# Substitutions in an antibody Fv directed at a DUF4258 protein

The target was a DUF4258 domain-containing protein from Algoriphagus, and the sequence used may represent one domain of it. The site was a largely helical surface, rich in charged side chains and bordered by loops.

Target sequence: MNQKAFEKIRKIAFNALEPVDRESLTESWEDAVVKESENQFLVTFKTFEDLIKGPLTVLIDKKTKEVLMIQPRG

Starting Fv: VH: EVQLVESGGGLVQPGGSLRLSCAASGFTLSKYDMHWVRQAPGKGLEWVAYITATGRTTSYADSVKGRFTISADTSKNTAYLQMNSLRAEDTAVYYCARELSRYYGALDYWGQGTLVTVSS VL: DIQMTQSPSSLSASVGDRVTITCRASQSINNDLAWYQQKPGKAPKLLIYSASRLQSGVPSRFSGSRSGTDFTLTISSLQPEDFATYYCQQSLDLNYTFGQGTKVEIK

The two are predicted to dock like this:
């Protein structure tokens, strides 16, 4: 997967966040970490609540680009 | 009051170049993603280009890739569209638009548009 | 690229009618869909964002809904100022796409 494809995946994940979570980001969505598994992308954003709530991660189906869930925090 | 004012349109021959400007007021350009959208006479809307608030990411419609460049100058609170290798099918009114912050990809403020005519 | 197929291309209606306009996405776009109204010689005006959320200042007779990849704009009771062309627009990733538009005309 090339660099531009990860940009799209980061954007899809960012667009899935609720407004309150978007406001909690400490970096641009462009800096989100993308991990790739066999069937999914895991997109992790840094927030000012990470020490209390854990990381903010969005799961995306690799084939369909559908947002599968936002991982529970805590 | 949020306002976007496009300028730089005009008549140009095929193969020519133009630079469009989008002067923003009432908000800080560097906090919003900015878009260009065009509309050929009597036709529908066509998305052209987008630049993120940070200026780090740009994206283009396939029809303009390699010919058009979106950019922003935050010191002038102005976005630009450099259009090279213009073709007759690029003839359109060009709008700049601001993406609604925090509410996904919707364009909440638009300029009045500037006409680009590409003709021999 | 994600294609947005809008229907109908045009319709004629009377003041007071319930009007529905549909956009179908060629793939899943989640709720990343907006609706715009455009009158001749004017820039488009945002009506609905995130598929179903009403933009500030837009009358409550406008509403949006989603069923899978089908998105609907509804005008519950058409008013004289609602005769215009309506566009849907997807914003799933970095590549944005408009539907071809639906012209709503007075009957």
């Amino acid at each position: 997967m090339n660099q531009k494809a990860f940009e799209k995946i980061r954007k899809i994940a960012f667009n899935a966040l609720e407004p309150v979570d978007r406001e909690s980001l400490t970096e641009s969505w462009e800096d989100a970490v993308v991990k790739e598994s066999e069937n999914q992308f895991l997109v992790t954003f840094k927030t000012f609540e990470d020490l209390i709530k854990g990381p903010l991660t969005v799961l995306i189906d690799k084939k369909t680009k559908e947002v599968l869930m936002i991982q529970p925090r805590g | 009051e949020v306002q976007l004012v496009e300028s730089g349109g005009g008549l140009v021959q095929p193969g020519g170049s133009l630079r469009l400007s989008c002067a923003a007021s009432g908000f800080t350009l560097s906090k919003y993603d900015m878009h260009w959208v065009r509309q050929a006479p009597g036709k529908g809307l066509e998305w052209v280009a987008y630049i993120t608030a940070t200026g780090r990411t740009t994206s283009y419609a396939d029809s303009v890739k390699g010919r058009f460049t979106i950019s922003a100058d935050t010191s002038k609170n102005t976005a630009y569209l450099q259009m090279n290798s213009l073709r007759a099918e690029d003839t359109a009114v060009y709008y700049c638009a601001r993406e609604l912050s925090r509410y996904y990809g919707a364009l909440d403020y638009w300029g009045q548009g500037t006409l680009v005519t590409v003709s021999s | 690229d994600i294609q947005m197929t809008q229907s109908p291309s045009s319709l004629s209606a009377s003041v007071g009618d319930r009007v529905t306009i549909t956009c179908r996405a060629s793939q899943s776009i989640n709720n990343d869909l907006a609706w715009y109204q455009q009158k001749p010689g004017k820039a488009p005006k945002l009506l609905i964002y995130s598929a179903s959320r009403l933009q500030s200042g837009v009358p409550s007779r406008f509403s949006g809904s989603r069923s899978g990849t089908d998105f609907t704009l509804t005008i519950s009771s058409l008013q004289p100022e609602d005769f215009a062309t309506y566009y849907c627009q997807q914003s799933l990733d970095l590549n944005y796409t408009f539907g071809q538009g639906t012209k709503v005309e007075i009957k």

All structures and effects on binding were computed with a model, and none was measured. Numbering is sequential along each chain. Antibody residues are marked heavy or light, and unmarked residues belong to the target.

In the starting model, heavy CDR-H2 engaged E30 and D31, heavy CDR-H3 reached R22 and E23, and light CDR-L3 lay along E7, K8, K11, I12 and N15. Heavy Y50 and light Y96 hydrogen-bonded to K11. Each variant was made from the working design, the best up to that point, and compared with it.

## 1. Heavy R56->K

Heavy R56->K, in CDR-H2, was predicted to be tolerated, with little change in binding. Like arginine, lysine rested against E30 and formed a salt bridge with D31, while light D32 gained contact with N15. Either long, positive side chain appeared to suit this acidic patch. The starting Fv remained the working design.

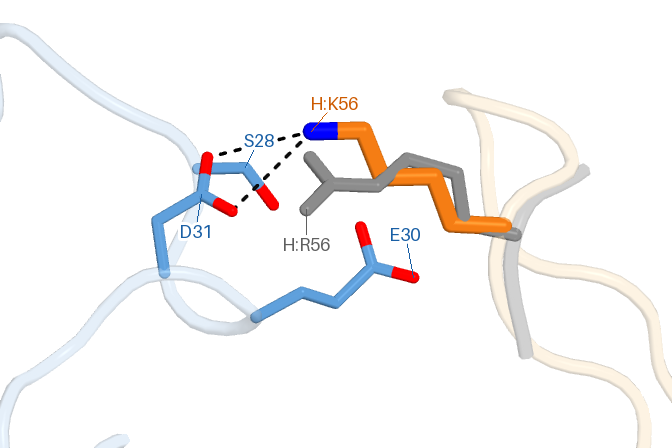
Heavy R56->K beside S28, E30 and D31, with the old side chain in gray, the new one in orange and target residues in blue. In every panel, a dashed line is a polar contact in that particular model; the text goes by what most predictions agree on, which may be fewer bonds.

## 2. Heavy Y104->I and light S91->Y

Predicted affinity was lower with heavy Y104->I and light S91->Y, and neither was kept. In CDR-H3, the tyrosine ring had packed against R22, which isoleucine scarcely reached. Light Y91 preserved the main-chain hydrogen bond to N15, and heavy T52 gained packing on W29. Losing the broad aromatic surface may have been the cost, although the substitutions were not tested separately.

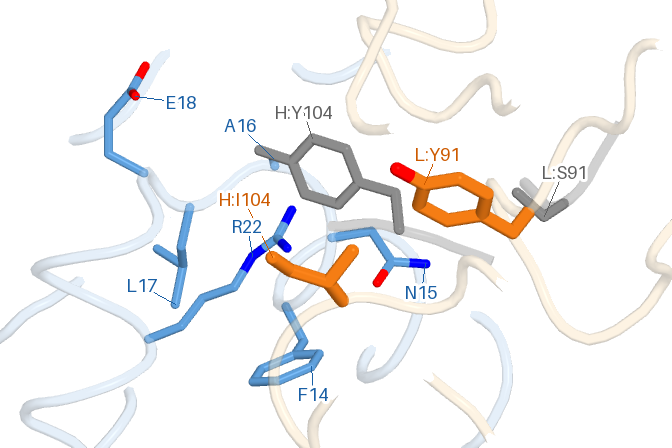
Heavy Y104->I and light S91->Y near N15, A16 and R22.

## 3. Heavy D33->E and heavy T52->S

The variant carrying heavy D33->E and heavy T52->S came out ahead in the prediction and became the working design. In CDR-H1, aspartate had made no stable contact, whereas the longer glutamate formed a salt bridge with K11 and a hydrogen bond with W29. Heavy S52 kept the hydroxyl bond to E30 but gave up threonine's packing there.

Heavy E99 also gained a salt bridge with K11, heavy Y50 packed against that lysine, and the main chain of heavy S101 bonded to R22. Better pairing of the K11 charge was a plausible explanation, but neither substitution could be credited alone.

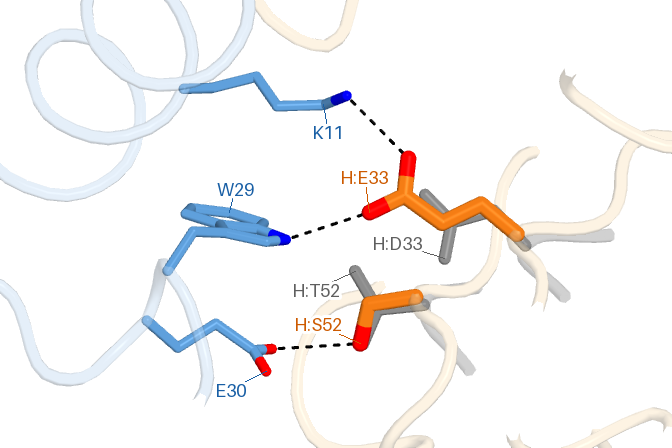
Heavy T52->S and heavy D33->E with K11, W29 and E30.

## 4. Heavy E33->Y and light L94->F

Together, heavy E33->Y and light L94->F were predicted to be severely damaging, and they were discarded. Glutamate had engaged K11 and W29, and the CDR-L3 leucine had fitted against E7, K8, K11 and W29. The variant could not be placed reliably, so its contacts were unknown. Added aromatic bulk and a lost negative charge beside K11 were possible causes.

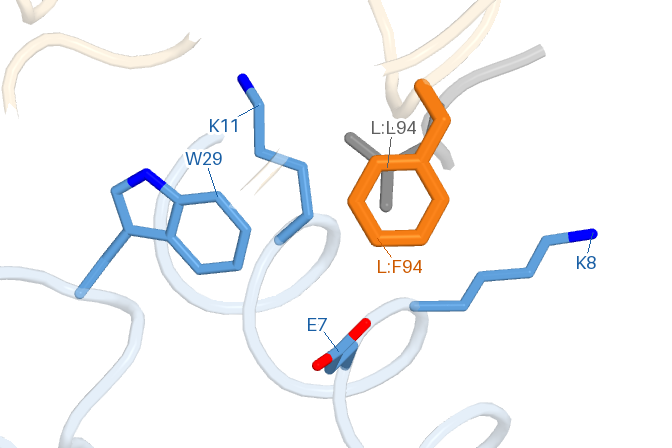
Light L94->F with E7, K8, K11 and W29.

## 5. Light N30->Y

Computed binding went down sharply with light N30->Y, so asparagine was retained. In the working design, this CDR-L1 residue hydrogen-bonded to the main chain of K65 and V67 and packed against E66 and V67. Tyrosine kept only the bond to V67. The contacts of light S28 with E66, heavy Y50 with K11 and heavy S101 with R22 also disappeared. A compact amide probably fitted this target loop better than a large ring.

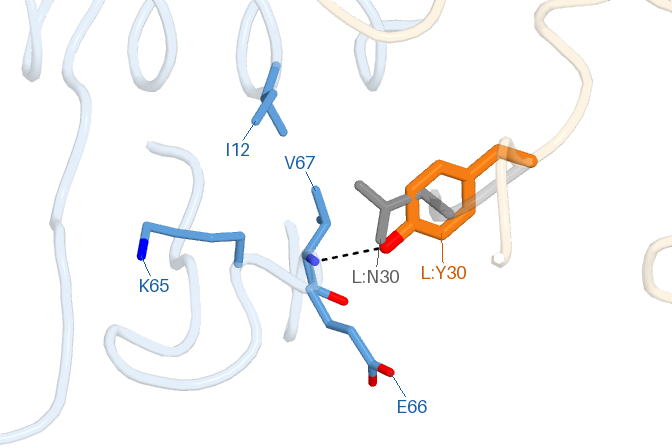
Light N30->Y beside I12, K65, E66 and V67.

## 6. Light L94->A

Light L94->A came out behind in the prediction and was not adopted. Leucine had lain against W29 and the side chains of E7, K8 and K11, while alanine only grazed K11. Charged side chains have nonpolar stems, and a methyl group was probably too small to cover them.

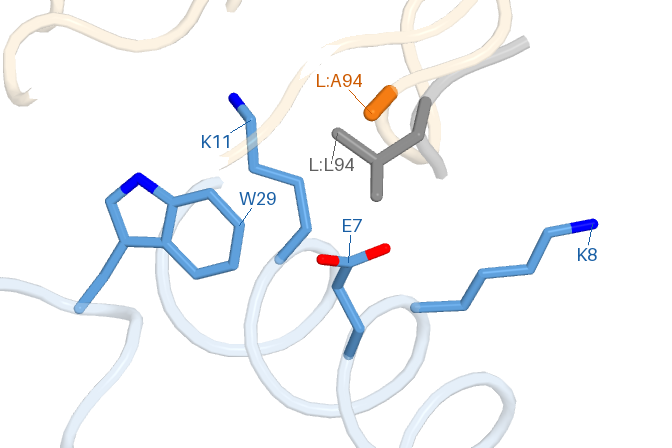
Light L94->A with E7, K8, K11 and W29.

## 7. Heavy S101->Y

Heavy S101->Y left predicted affinity essentially level, and the working design was unchanged. Serine had bonded to R22 through its main chain, whereas tyrosine made no lasting contact. The main chain of heavy R102 took up a bond to R22, which may have compensated, and heavy Y104 lost its packing on N15.

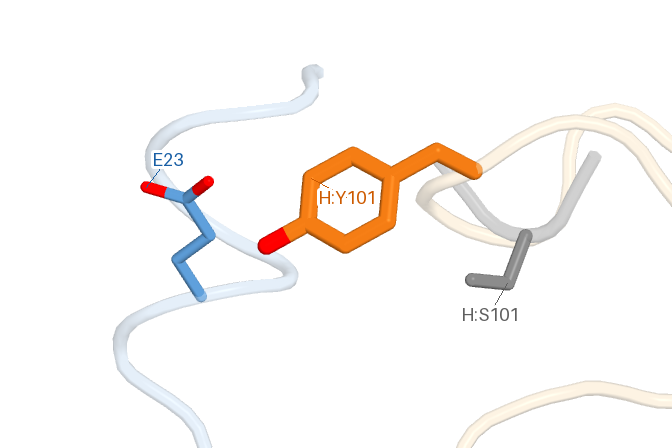
Heavy S101->Y near E23, with the old binder laid onto the new pose.

## 8. Heavy T57->W and light D32->W

Combining heavy T57->W with light D32->W gave much lower predicted affinity, and both were dropped. The CDR-H2 threonine had packed against E7 and W29 and bonded to E30 through both main chain and side chain. The CDR-L1 aspartate had only brushed N15. No dependable pose emerged for the variant. Tryptophan may have been too large for threonine's close polar fit, but either substitution could have been responsible.

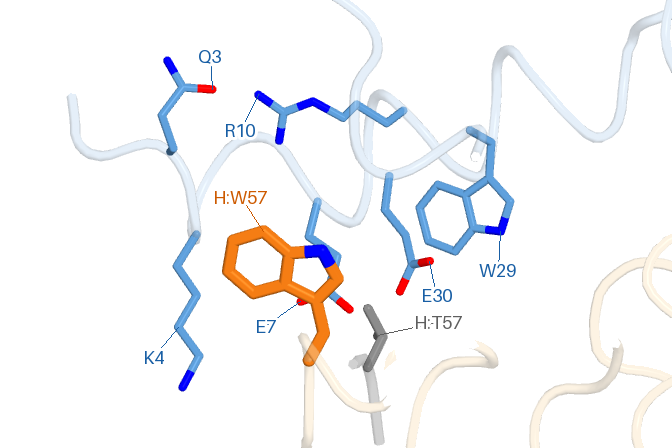
Heavy T57->W among target residues including E7, R10, W29 and E30.

## 9. Heavy S52->A and light N30->Q

With heavy S52->A and light N30->Q, computed binding went down, and the pair was set aside. Alanine lacked the hydroxyl that had bonded to E30 and made only faint contact with W29 and E30. Glutamine still packed on E66 but lost the bonds to the K65 and V67 main chain, suggesting that the amide's reach mattered.

Heavy T57 gained packing on E30, while the light R53 salt bridge with E18 and the light L92 main-chain bond to N15 were lost. The cost could not be divided between the substitutions.

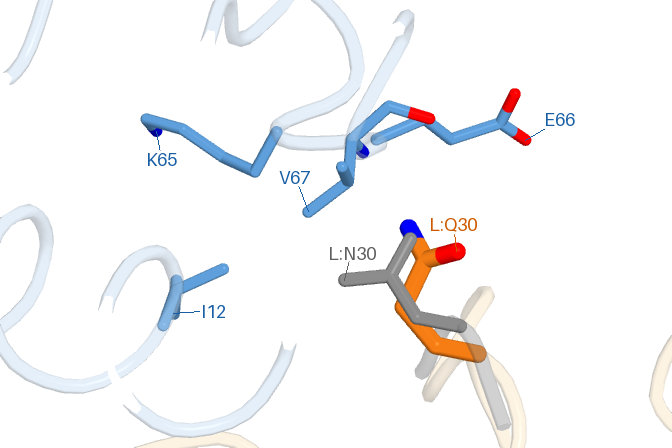
Light N30->Q beside I12, K65, E66 and V67.

## 10. Heavy E99->R and light D32->N

Heavy E99->R with light D32->N was predicted to be damaging and was not carried forward. The Fv adopted a different pose. Heavy R99 bonded to the L68 main chain and packed on M69, replacing the glutamate's salt bridge with K11. Light N32 bonded to and packed against Q71, where aspartate had lightly touched N15. A positive charge facing K11 may have disfavored the original pose, though this was not isolated.

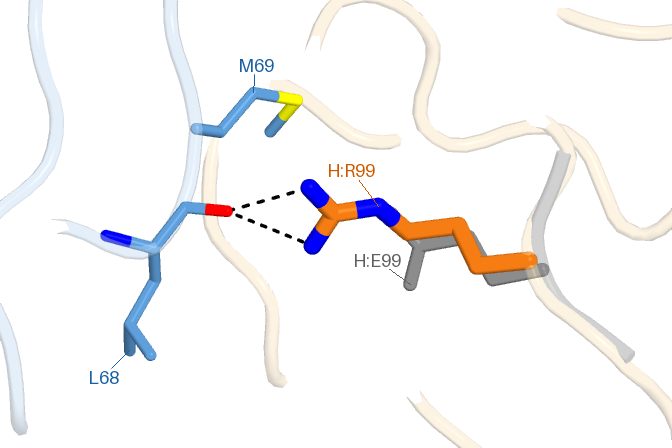
Heavy E99->R near L68 and M69, with the old binder laid onto the new pose.

## 11. Heavy Y50->R and light L94->F

The pairing of heavy Y50->R and light L94->F came out far behind in the prediction and was rejected. The CDR-H2 tyrosine had packed against K11, whereas arginine made only marginal contact with W29. Phenylalanine touched the same residues as leucine. Heavy T57 lost W29, light R53 lost E18, and light S91 lost its bond to N15. Repulsion between arginine and K11 was plausible, but crowding by phenylalanine could not be excluded.

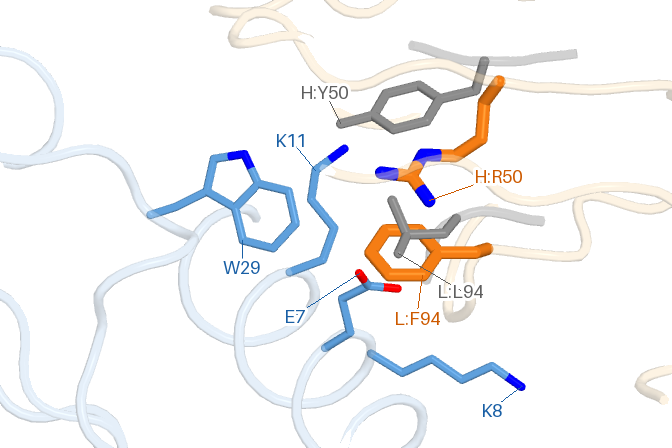
Light L94->F and heavy Y50->R with E7, K8, K11 and W29.

## 12. Heavy R56->Y and heavy R102->I

Computed binding fell steeply with heavy R56->Y and heavy R102->I, so both arginines stayed. Heavy R56 had packed on E30 and paired with D31, and heavy R102 had paired with E23. The model found no convincing placement for the variant. Removing positive charges opposite acidic residues was a likely cause, with the share of each unknown.

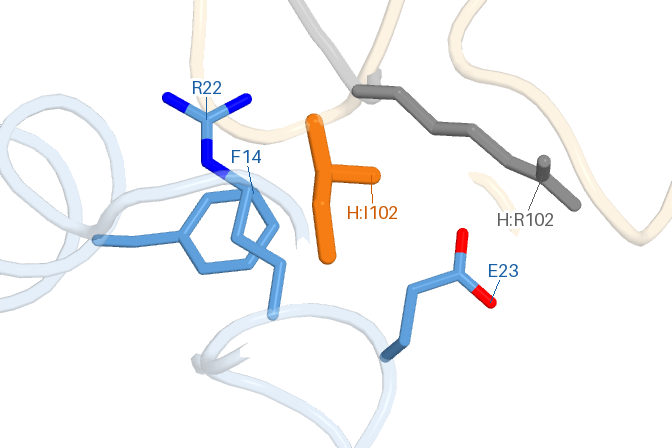
Heavy R102->I near F14, R22 and E23, with the variant laid onto the earlier design's pose.

## 13. Heavy L100->D

Heavy L100->D, in CDR-H3, was predicted to be advantageous and entered the working design. Leucine had made only glancing contact with R22, aspartate made no stable contact, and heavy Y104 lost its packing on N15. The contacts did not explain the gain. An effect on loop shape or longer-range electrostatics was conceivable.

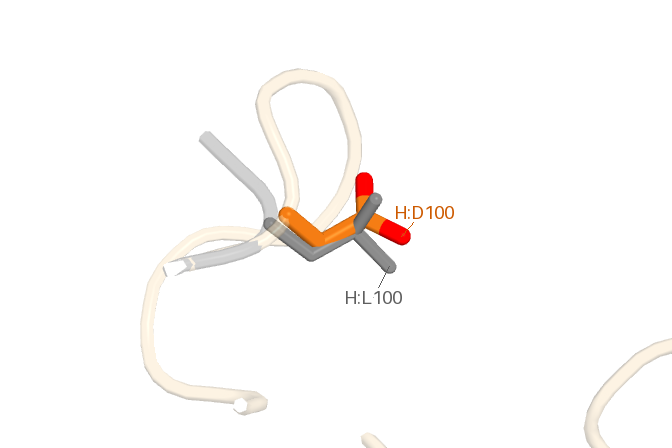
Heavy L100->D, with no target residue close enough to be drawn.

## 14. Light D32->G and light N95->I

Predicted affinity was higher with light D32->G and light N95->I, and both were carried forward. Glycine gave up aspartate's slight contact with N15. In CDR-L3, isoleucine just reached K8, where asparagine had made no steady contact. Heavy Y104 moved its packing from R22 to N15 and A16. Removing the aspartate side chain may have made room for that ring, but the gain belonged to the pair.

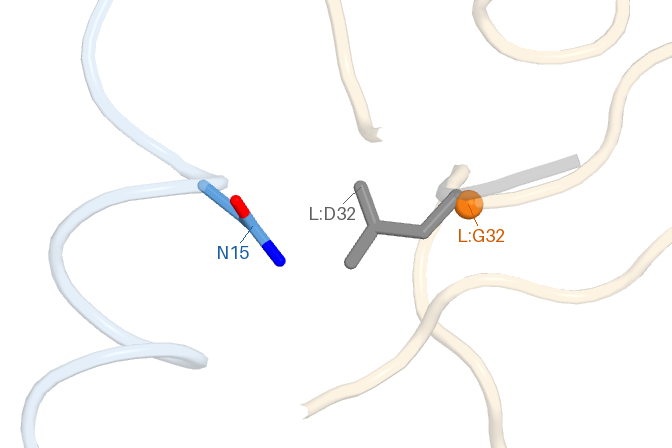
Light D32->G beside N15.

## 15. Heavy E33->D

Reverting with heavy E33->D made little difference to computed binding, and glutamate was kept. The shorter aspartate barely reached K11, losing the salt bridge and the bond to W29. These contacts therefore seemed dispensable at this stage, at least while the position remained acidic. The result cautioned against attributing the gain in variant 3 to glutamate alone.

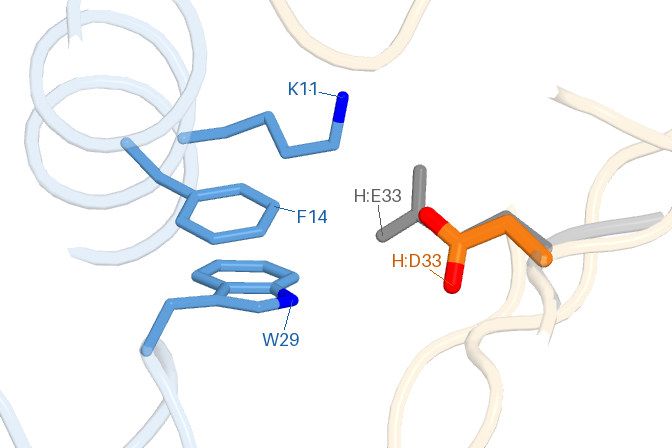
Heavy E33->D with K11, F14 and W29.

## 16. Light R53->T

Light R53->T, in CDR-L2, was predicted to be tolerated, without a gain that would replace the working design. Arginine had formed a salt bridge with E18, and threonine made no persistent contact. This ion pair apparently contributed little, as is common where water competes for the charges.

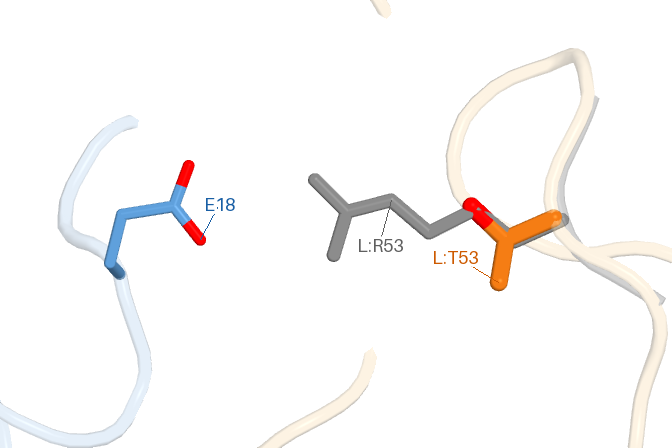
Light R53->T beside E18.

## 17. Heavy G55->R

The heavy G55->R variant came out about even in the prediction, and glycine remained. Neither residue engaged the target steadily. Although CDR-H2 faced an acidic patch, the added positive charge found no partner from this position.

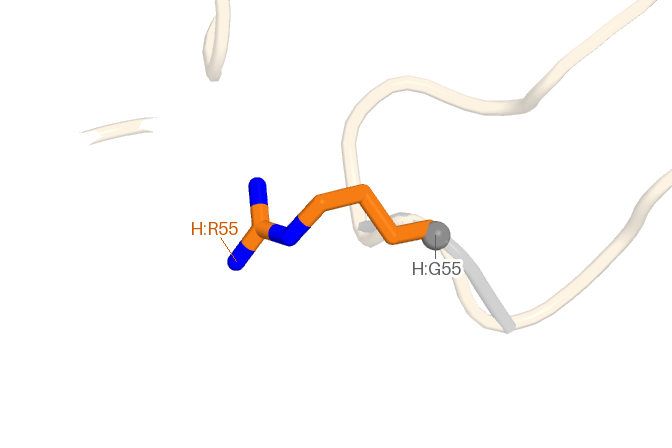
Heavy G55->R, with no target residue near enough to be drawn.

## 18. Heavy E33->Y

On its own, heavy E33->Y was predicted to be strongly damaging and was not retained. Tyrosine still hydrogen-bonded to W29 but packed against K11 in place of the salt bridge. Heavy E99 lost its own salt bridge with K11, heavy Y50 lost its packing there, and heavy Y104 lost A16, while heavy T57 gained a bond to E7. Since aspartate had been tolerated without a salt bridge, the likelier problem was a bulky, neutral ring disturbing the residues around K11.

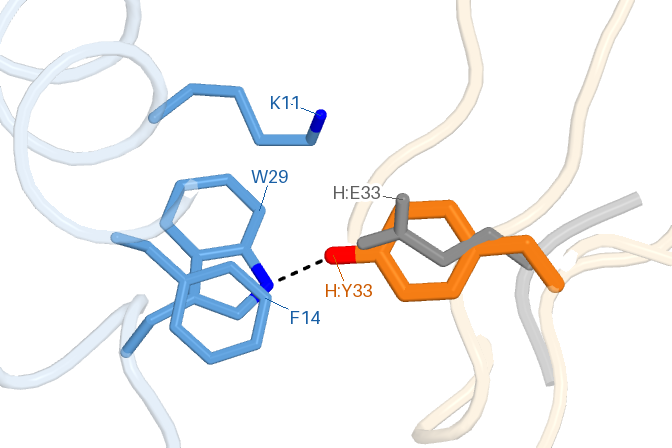
Heavy E33->Y with K11, F14 and W29.

## The final design

The best design was variant 14, which carried heavy D33->E, T52->S and L100->D with light D32->G and N95->I. Its predicted affinity was far higher than that of the starting Fv, and its interface was modelled with confidence.

Final Fv: VH: EVQLVESGGGLVQPGGSLRLSCAASGFTLSKYEMHWVRQAPGKGLEWVAYISATGRTTSYADSVKGRFTISADTSKNTAYLQMNSLRAEDTAVYYCAREDSRYYGALDYWGQGTLVTVSS VL: DIQMTQSPSSLSASVGDRVTITCRASQSINNGLAWYQQKPGKAPKLLIYSASRLQSGVPSRFSGSRSGTDFTLTISSLQPEDFATYYCQQSLDLIYTFGQGTKVEIK

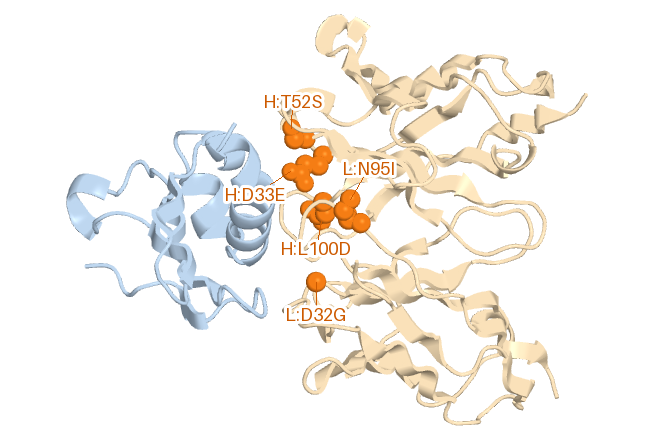
The final complex, with the target in pale blue, the binder in pale orange and side chains that differ from the start as orange spheres.

## What the predictions favored

K11 lay at the center of the modelled interface, surrounded by acidic heavy E33 and E99 and aromatic heavy Y50 and light Y96. The predictions favored either acid at heavy 33, and leucine over alanine at light 94 against E7, K8 and K11. The patch at E30 and D31 was matched by small hydroxyl side chains at heavy 52, 54 and 57, with arginine or lysine at heavy 56.

Asparagine at light 30 suited the main chain of K65 and V67. N15 was held by the main chain of light S91 and L92 and by heavy Y104, whose ring also covered A16. Aspartate at heavy 100 was favored for unclear reasons, as was glycine at light 32 together with isoleucine at light 95. Heavy 55, heavy 101 and light 53 accepted the substitutions tried.

The clearest things to avoid were tyrosine at heavy 33 or light 30 and alanine at light 94. Paired substitutions also argued, less directly, against placing arginine near K11, introducing tryptophan at heavy 57 and light 32 together, and removing the positive charges at both heavy 56 and 102.